# Mutating a minibinder against Clostridium PerR

The target was the peroxide-responsive repressor PerR from Clostridium, and the binder was a helical protein of 86 residues. Every structure and binding outcome here came from computation rather than experiment.

Target sequence: MRKLEYIENAKAKLKAKGYKVTSSRTKILNAICGSKKHITADEIYKKLKEKNIGVTTVYRNVSLFEKIGILKEIYVSDKRYYELEGTGKYKIHIHTKCVRCNKVMDLDDKYIKDNLNSFMKSIEKSDCVSVQGVSIILSVLCDKCKT

Starting design: MTEKEMERALEIARELLESGMSRRDVAEALASKYGEDVQIYLAQIAAEGYMEESGIESEEDLTEEDEKEIDELYFRKVEEILKELQ

Here is the predicted structure of the unmutated complex.
């Protein structure tokens, strides 16, 4: 999905929930969309402190974005990360976490996600349910730690 | 971070201090585990306190000057928490 399209969808969610689309909220959204997939609220603030946006403004709006479904919260060890809410038919999020060094990485393989989509369709057909999202965290040994 | 989670964090800090850890090491341990959650919680508390004192009913009505004042309250509270944990 294009960055601009995602930002416009996020703005629409804000409006639908009764929130203003402020300059600060737009700058925060742009910072998130221009970032690595896993980002902390502090990292978002650091990207924005040259733009005269306060730390509490960032923290409060990141929390709001998670609450209304613009961001998804992910805990790895004791650290809270955020990522953009998925936009595929099924919101599939796949992460690996190294059990030795706690490094978190995305598994963004198209074939794996396509297979999971097919699996989710089979579940919906078999159990007469509507899958709304999928979150997978794999405990692994990363290349550094497996040697 | 809820009030219950804050109470648990303080209980853990007390136990670590009683085990012989320095206040600095305890503060680093808690910041590593609860750091961003505590900061998000304190940012929310600072905003709520400021709004109550200022008679502002909605965060949607905060001005840039209001947000600067809230930042000042937040930093002061963070400093107080870190001093209590040392």
């Amino acid at each position: 999905m294009r960055k601009l399209e995602y930002i416009e969808n996020a703005k629409a969610k804000l409006k639908a929930k009764g929130y203003k689309v402020t300059s600060s909220r737009t700058k925060i959204l742009n910072a998130i969309c221009g970032s690595k997939k896993h980002i902390t609220a502090d990292e978002i603030y650091k990207k924005l402190k040259e733009k005269n946006i306060g730390v509490t403004t960032v923290y409060r709006n990141v929390s709001l974005f998670e609450k209304i479904g613009i961001l998804k919260e992910i805990y790895v060890s004791d650290k809270r990360y955020y990522e953009l809410e998925g936009t595929g038919k099924y919101k599939i999020h796949i992460h690996t976490k190294c059990v030795r060094c706690n490094k978190v990485m995305d598994l963004d393989d198209k074939y794996i996600k396509d297979n999971l989509n097919s699996f989710m369709k089979s579940i919906e057909k078999s159990d007469c349910v509507s899958v709304q999202g999928v979150s997978i965290i794999l405990s692994v040994l990363c290349d550094k730690c497996k040697t | 971070m809820t009030e219950k989670e804050m109470e648990r964090a303080l209980e853990i800090a007390r136990e670590l201090l009683e085990s012989g850890m320095s206040r600095r090491d305890v503060a680093e341990a808690l910041a590593s585990k609860y750091g961003e959650d505590v900061q998000i919680y304190l940012a929310q508390i600072a905003a709520e306190g400021y709004m109550e004192e200022s008679g502002i009913e909605s965060e949607e009505d905060l001005t840039e000057e209001d947000e600067k004042e809230i930042d000042e309250l937040y930093f002061r509270k963070v400093e107080e928490i870190l001093k209590e944990l040392q």

The starting design docked through helices 3 and 4 and the loop between them. Helix 3 laid Gln39, Ile40 and Ala43 against target Tyr59, while its Glu36 hydrogen-bonded to the backbone of target Ala41 and Asp42. The loop's Glu59, Glu60 and Asp61 formed salt bridges with target Arg60, Arg25 and Lys20, respectively. Helix 4 used Glu67, Ile70, Asp71, Tyr74 and Phe75 to cover the target from Gly54 to Thr57.

This design was the first reference. Each mutant was built from and compared with the reference, meaning the best design up to that point.

## 1. Gln39→Pro/Ala43→Asn/Phe75→Met

Predicted affinity fell with Gln39→Pro/Ala43→Asn/Phe75→Met. In the reference, Gln39 hydrogen-bonded to target Tyr59, Ala43 lay against target Thr56 and Tyr59, and Phe75 met target Val55. The mutant could not be placed reliably. Proline lacks a backbone NH and may have disturbed helix 3, though any of the mutations could have contributed.

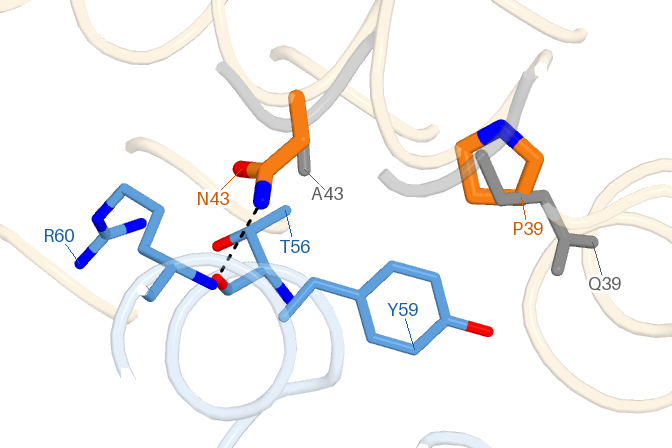
Ala43→Asn and Gln39→Pro, with old side chains in gray, new ones in orange, and target Thr56, Tyr59 and Arg60 in blue. Only one of the repeated predictions is pictured each time, with dashes for its possible hydrogen bonds; the text counts only contacts that most of the models share.

## 2. Gln39→Leu

Gln39→Leu left predicted binding about the same and was not kept. Leucine gave up the hydrogen bond to target Tyr59 but still rested against that residue, suggesting that nonpolar contact served about as well at this helix 3 position.

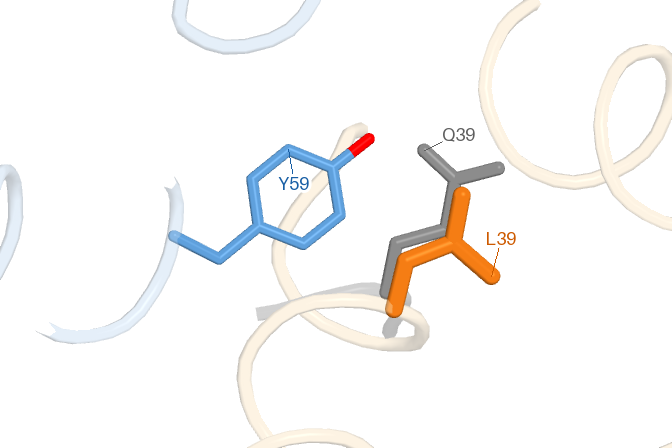
Gln39→Leu beside target Tyr59.

## 3. Ala31→Ile/Tyr34→Ser/Asp71→Glu

Ala31→Ile/Tyr34→Ser/Asp71→Glu was computed to be favorable and became the reference. Ile31 in helix 2 grazed target Tyr59, where alanine had made no lasting contact, and loop position 34 stayed unengaged. The longer Glu71 kept aspartate's hydrogen bond to the backbone of target Val55 but lost those to Thr56.

Elsewhere, binder Glu67 traded packing against target Thr57 for a salt bridge with Arg60, and binder Asp61 lost its bridge to target Lys20. The gain could not be assigned to one mutation.

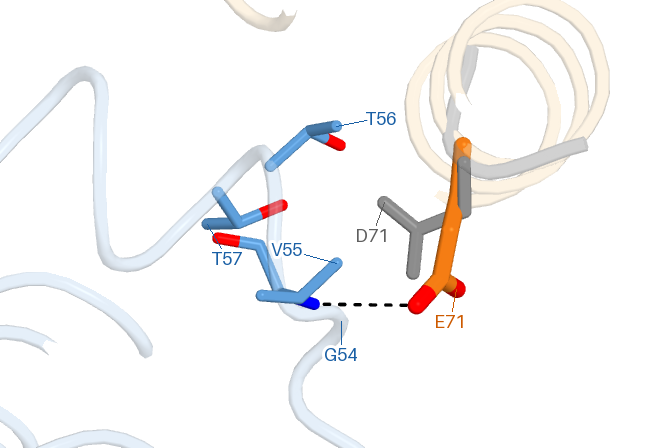
Asp71→Glu with target Gly54, Val55, Thr56 and Thr57.

## 4. Arg8→Lys/Glu60→Ile/Asp61→Lys

Predicted binding was much weaker for Arg8→Lys/Glu60→Ile/Asp61→Lys. Binder Glu60 had paired with target Arg25 and hydrogen-bonded to Lys20, whereas binder Asp61 only brushed that lysine and Arg8 in helix 1 had no steady contact. No dependable complex emerged. Removing two acids and adding a positive charge probably suited this basic patch poorly.

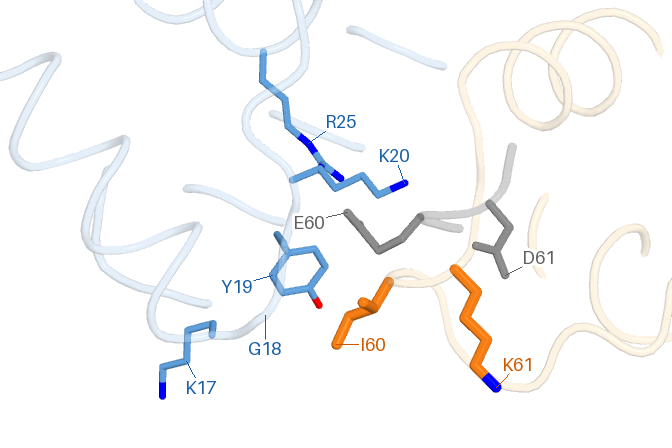
Glu60→Ile and Asp61→Lys near target Lys17, Tyr19, Lys20 and Arg25.

## 5. Glu60→Tyr/Glu71→Tyr

With Glu60→Tyr/Glu71→Tyr, predicted affinity fell sharply. The glutamates had tied the loop to target Arg25 and helix 4 to the backbone of target Val55. The mutant's placement was uncertain, but bulky neutral rings were plausibly poor substitutes for carboxylates at these polar sites.

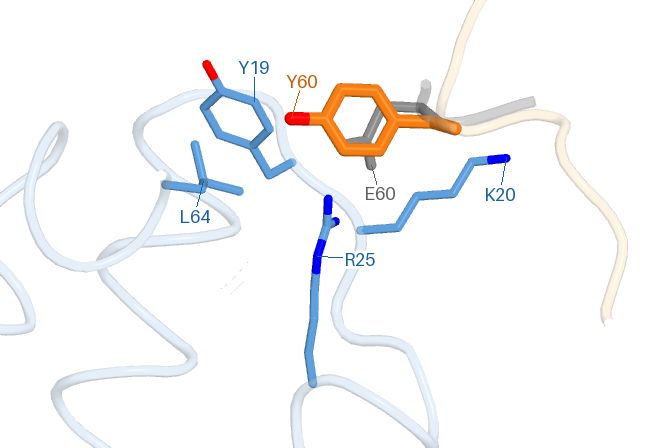
Glu60→Tyr laid onto the reference pose, with target Tyr19, Lys20, Arg25 and Leu64.

## 6. Tyr74→His

Tyr74→His alone was computed to be strongly unfavorable. The helix 4 tyrosine had covered target Val55 and Thr56, and with histidine the binder found no convincing position. The smaller, more polar ring likely covered their methyl groups less well.

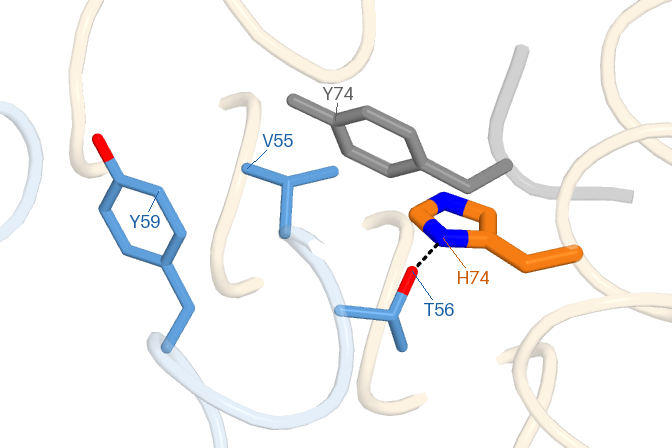
Tyr74→His with target Val55, Thr56 and Tyr59.

## 7. Ala47→Leu/Glu60→Tyr/Glu67→Leu

Ala47→Leu/Glu60→Tyr/Glu67→Leu gave far weaker predicted binding. Target Arg60 had been flanked by binder Ala47 and a salt bridge from binder Glu67, while binder Glu60 held target Arg25. Lost charge pairs and crowding at position 47 were both possible causes, with no trustworthy structure to distinguish them.

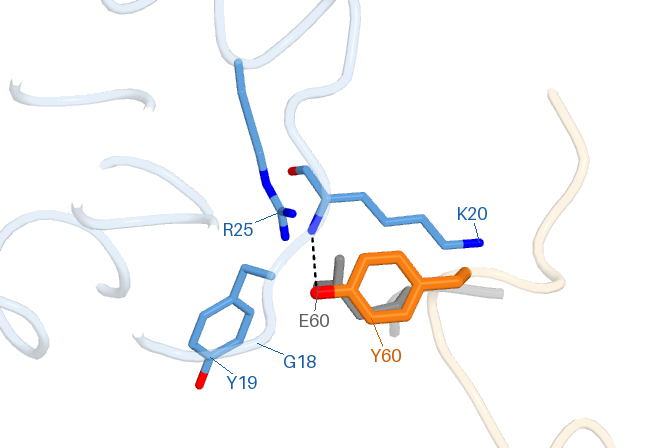
Glu60→Tyr near target Gly18, Tyr19, Lys20 and Arg25.

## 8. Glu60→Asp

Predicted affinity fell with Glu60→Asp. The shorter acid still reached target Arg25, Tyr19 and Lys20, but the hydrogen bond from its own backbone to Lys20 disappeared. Binder Asp37 also lost a hydrogen bond to target Tyr75, although binder Asp61 regained its bridge to target Lys20. Since charge was unchanged, glutamate's length apparently helped seat the loop.

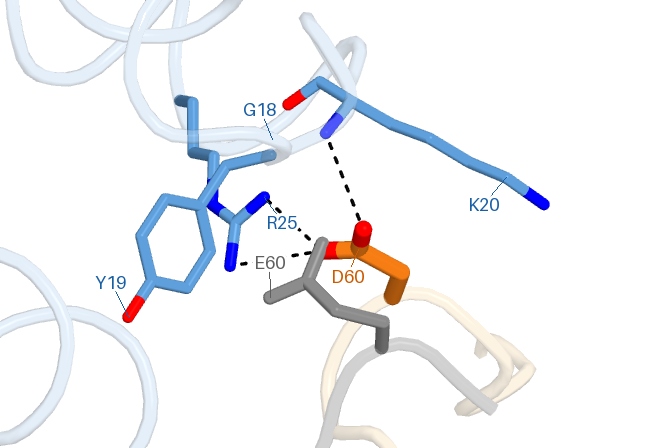
Glu60→Asp with target Gly18, Tyr19, Lys20 and Arg25.

## 9. Gln39→Tyr/Glu67→Ile

The pair Gln39→Tyr/Glu67→Ile was computed to be highly unfavorable. Its binding arrangement was unresolved. Isoleucine could not reproduce Glu67's hydrogen bond to target Thr57 or salt bridge to target Arg60, and a ring at position 39 may have crowded target Tyr59, where glutamine had fitted.

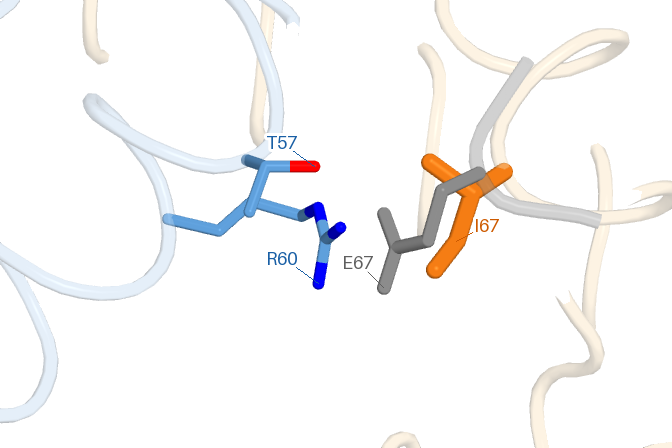
Glu67→Ile beside target Thr57 and Arg60.

## 10. Gln39→Ile/Ile40→Thr

Predicted affinity rose with Gln39→Ile/Ile40→Thr, and this mutant became the reference. Ile39 lay against target Tyr59 without the former hydrogen bond, while the smaller Thr40 now only skimmed target Tyr59 and Ser63. Binder Glu36 gained contact with target Tyr59 and Tyr82, hydrogen-bonding to the latter. Binder Ala43 left target Tyr59, and binder Gln44 lost its hydrogen bond to target Ser63. Helix 3 seemed to have settled into a better fit, though neither mutation was tested alone.

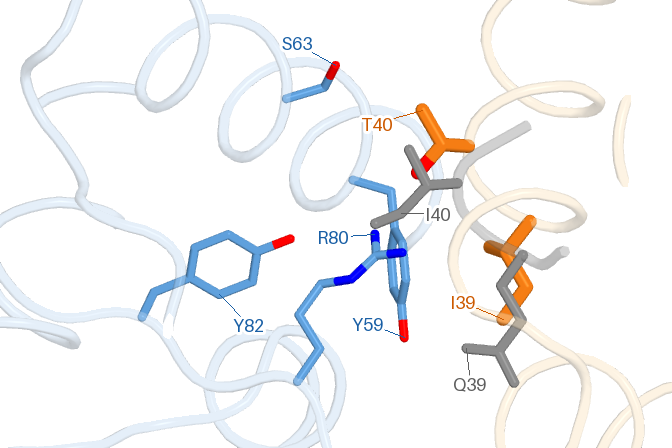
Ile40→Thr and Gln39→Ile with target Tyr59, Ser63, Arg80 and Tyr82.

## 11. Ala43→Glu

Ala43→Glu made predicted binding much weaker. Alanine's methyl group had nestled against target Thr56 and Arg60, and the mutant had no reliable docking position. Although glutamate could in principle pair with the arginine, this spot on helix 3 probably lacked room for a long, charged side chain.

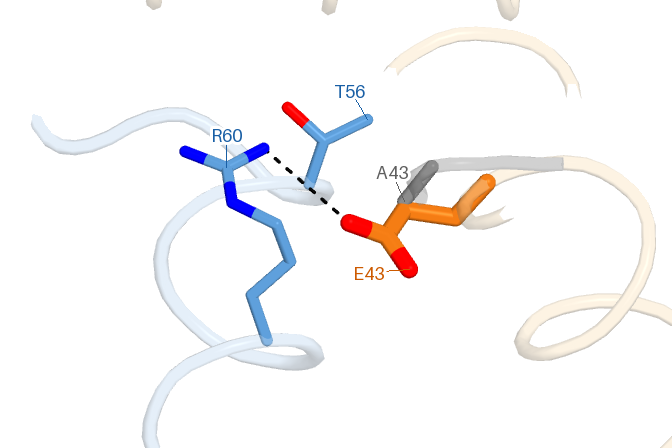
Ala43→Glu beside target Thr56 and Arg60.

## 12. Ala43→Leu/Glu60→Tyr

A large fall in predicted affinity followed Ala43→Leu/Glu60→Tyr. The new contacts could not be established. Leucine may have overfilled alanine's space by target Thr56 and Arg60, but tyrosine also removed the loop's charge opposite target Arg25, so the effects were inseparable.

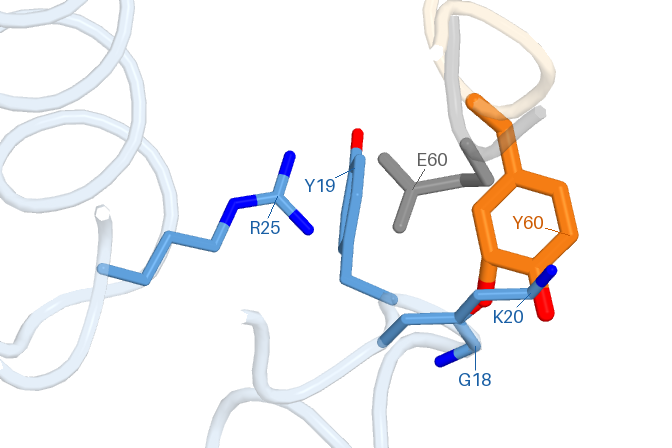
Glu60→Tyr alongside target Gly18, Tyr19, Lys20 and Arg25.

## 13. Glu36→Lys/Glu60→Tyr

Glu36→Lys/Glu60→Tyr was computed to be very unfavorable. Binder Tyr60 leaned on target Gly18 and Tyr19, without glutamate's salt bridge to Arg25 or hydrogen bonds to Lys20. Lys36 in helix 3 kept the hydrogen bond to target Tyr82 but brought a positive charge beside target Arg80. Poorer charge matching at either site may have outweighed new hydrogen bonds from binder Glu64 to the backbone of target Ser23 and Ser24.

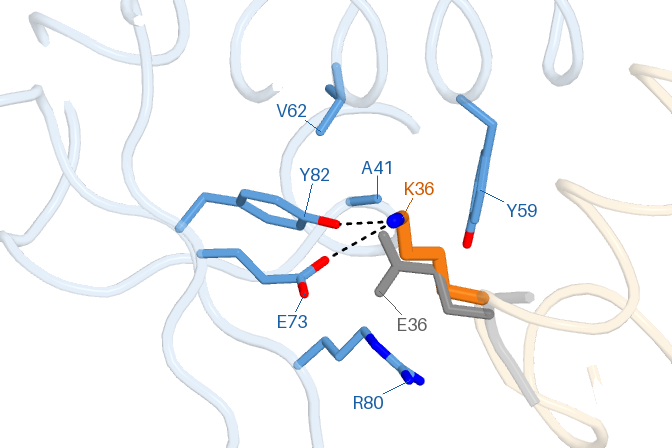
Glu36→Lys among target Ala41, Tyr59, Arg80 and Tyr82.

## 14. Ile39→Leu/Ala47→Val/Glu59→Asp

Predicted binding was far weaker after Ile39→Leu/Ala47→Val/Glu59→Asp. The direct contacts did not explain this: Leu39 still met target Tyr59, Val47 still met target Arg60, and Asp59 kept the salt bridge to that arginine. However, binder Glu36 lost target Tyr82 and binder Ala43 lost target Arg60, so small shape changes may have displaced helix 3.

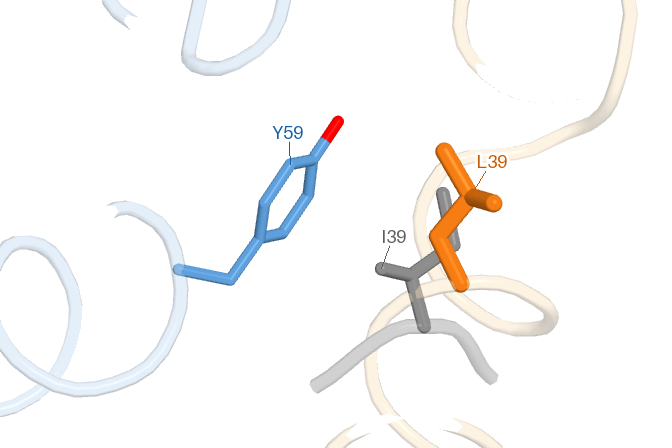
Ile39→Leu next to target Tyr59.

## 15. Ile39→Tyr/Glu67→Arg/Glu71→Leu

Predicted affinity fell steeply for Ile39→Tyr/Glu67→Arg/Glu71→Leu. No credible pose was obtained. Arg67 may have repelled target Arg60, glutamate's former partner, and the Leu71 side chain could not hydrogen-bond to the backbone of target Val55. Extra bulk at position 39, facing target Tyr59, was another possible cost.

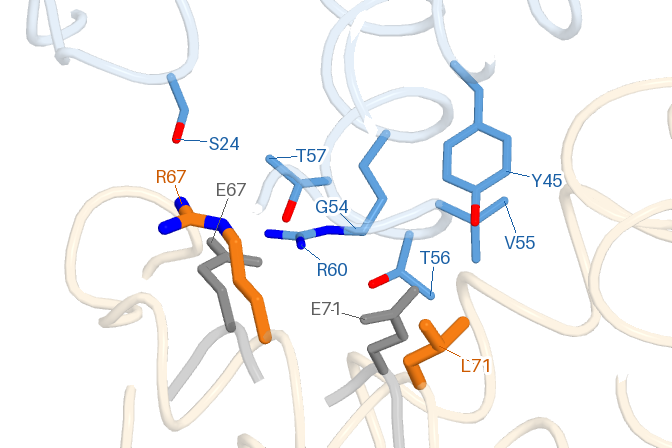
Glu71→Leu and Glu67→Arg laid onto the reference pose, near target Gly54, Val55, Thr57 and Arg60.

## 16. Asp61→Phe/Glu67→Gly

Asp61→Phe/Glu67→Gly was computed to be strongly unfavorable. In this reference, loop residue Asp61 paired with target Lys20, whereas Phe61 found no stable partner. Gly67 retained only faint contact where glutamate had bonded to target Thr57 and Arg60, and binder Glu36 lost target Tyr82. The missing salt bridges probably mattered, and glycine may also have loosened helix 4.

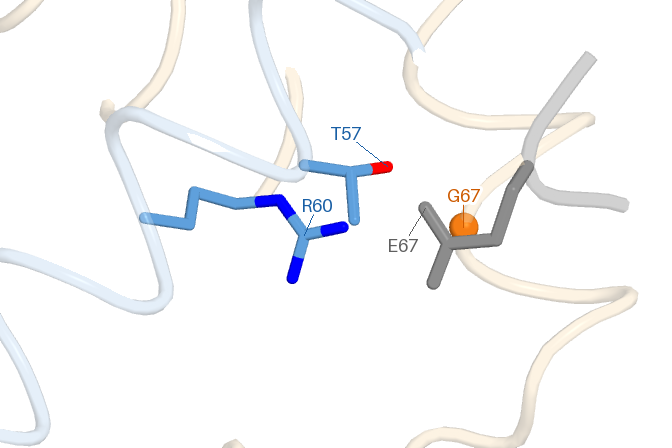
Glu67→Gly with target Thr57 and Arg60.

## 17. Gln44→Tyr/Glu67→Ser

Weaker predicted binding resulted from Gln44→Tyr/Glu67→Ser. Tyr44 in helix 3 pressed against target Arg60 and hydrogen-bonded to its backbone, where glutamine had made only slight contact. Ser67, however, lost the salt bridge to that arginine and scarcely reached target Thr57. The new contacts apparently did not make up for the missing glutamate.

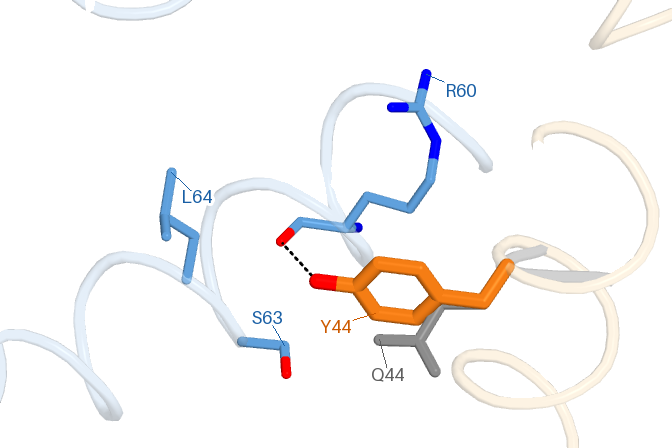
Gln44→Tyr near target Arg60, Ser63 and Leu64.

## 18. Glu71→Thr

With Glu71→Thr, predicted affinity rose sharply, making this mutant the reference. Threonine stayed against target Gly54 and hydrogen-bonded to target Thr56 instead of the Val55 backbone. Binder Glu28 in helix 2 gained a hydrogen bond to target Tyr45, while target Lys20 lost its packing with binder Glu60 and its bridge to binder Asp61. A short polar side chain may have let helix 4 sit more comfortably and brought helix 2 within reach.

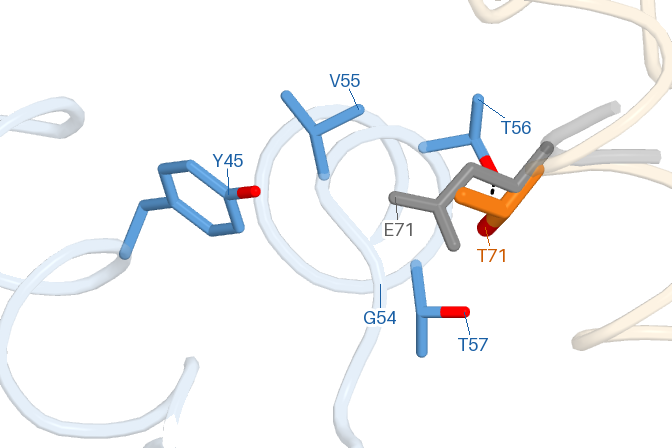
Glu71→Thr with target Tyr45, Gly54, Val55, Thr56 and Thr57.

## 19. Glu36→Leu/Tyr74→Glu

Glu36→Leu/Tyr74→Glu left predicted binding far weaker. In the reference, Glu36 formed a salt bridge with target Arg80 and a hydrogen bond with target Tyr82, while Tyr74 covered target Val55 and Thr56. The mutant could not be positioned with confidence. It probably mismatched both sites, offering a hydrocarbon to polar partners and a charge to a largely nonpolar surface.

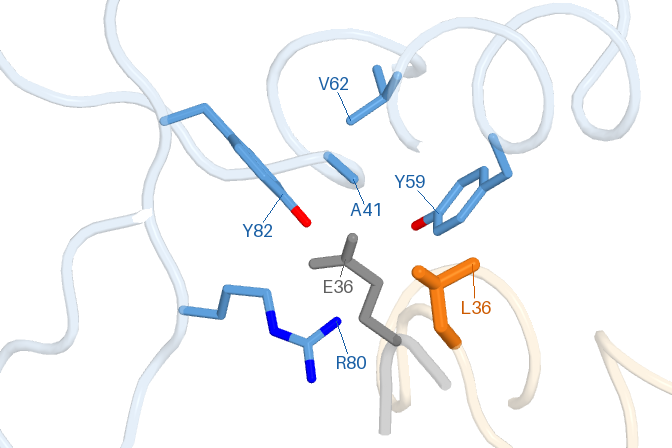
Glu36→Leu laid onto the reference pose, with target Ala41, Tyr59, Val62, Arg80 and Tyr82.

## The final design

Mutant 18 was the best overall, with far stronger predicted binding than the start and a confidently modelled interface. It carried Ala31→Ile/Tyr34→Ser/Gln39→Ile/Ile40→Thr/Asp71→Thr.

Final sequence: MTEKEMERALEIARELLESGMSRRDVAEALISKSGEDVITYLAQIAAEGYMEESGIESEEDLTEEDEKEITELYFRKVEEILKELQ

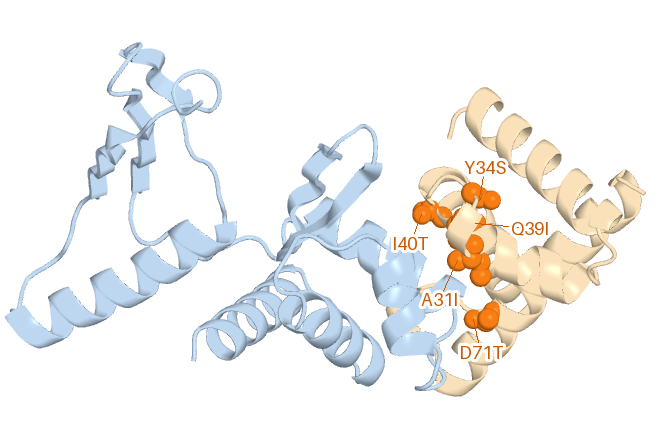
The whole final complex, with the target in pale blue, the binder in pale orange and side chains that differ from the start as orange spheres.

## What PerR wants from a binder

The predictions favored acids facing the target's arginines: binder Glu60 at Arg25, binder Glu59 and Glu67 at Arg60, and binder Glu36 and Asp37 at Arg80. Of these, only Glu60 was mutated alone, and even aspartate was unfavorable there. Every mutant that replaced Glu36 or Glu67 also fared worse, always alongside other mutations.

Around target Val55, Thr56 and Tyr59, the predictions favored close packing, with tyrosine over histidine at binder position 74 and the short, polar threonine over glutamate at 71. Binder position 39 accepted an aliphatic side chain and did not need its hydrogen bond. The best design also packed with Ile31, Ile70 and Phe75, paired Glu28 with target Lys49, and kept small alanines at 43 and 47.

The predictions argued most directly against glutamate at binder position 43, histidine at 74 and a shorter acid at 60. Combined mutations also cautioned against neutralizing or reversing the arginine-facing acids, enlarging either alanine, placing proline or tyrosine at 39, and putting leucine or tyrosine at 71.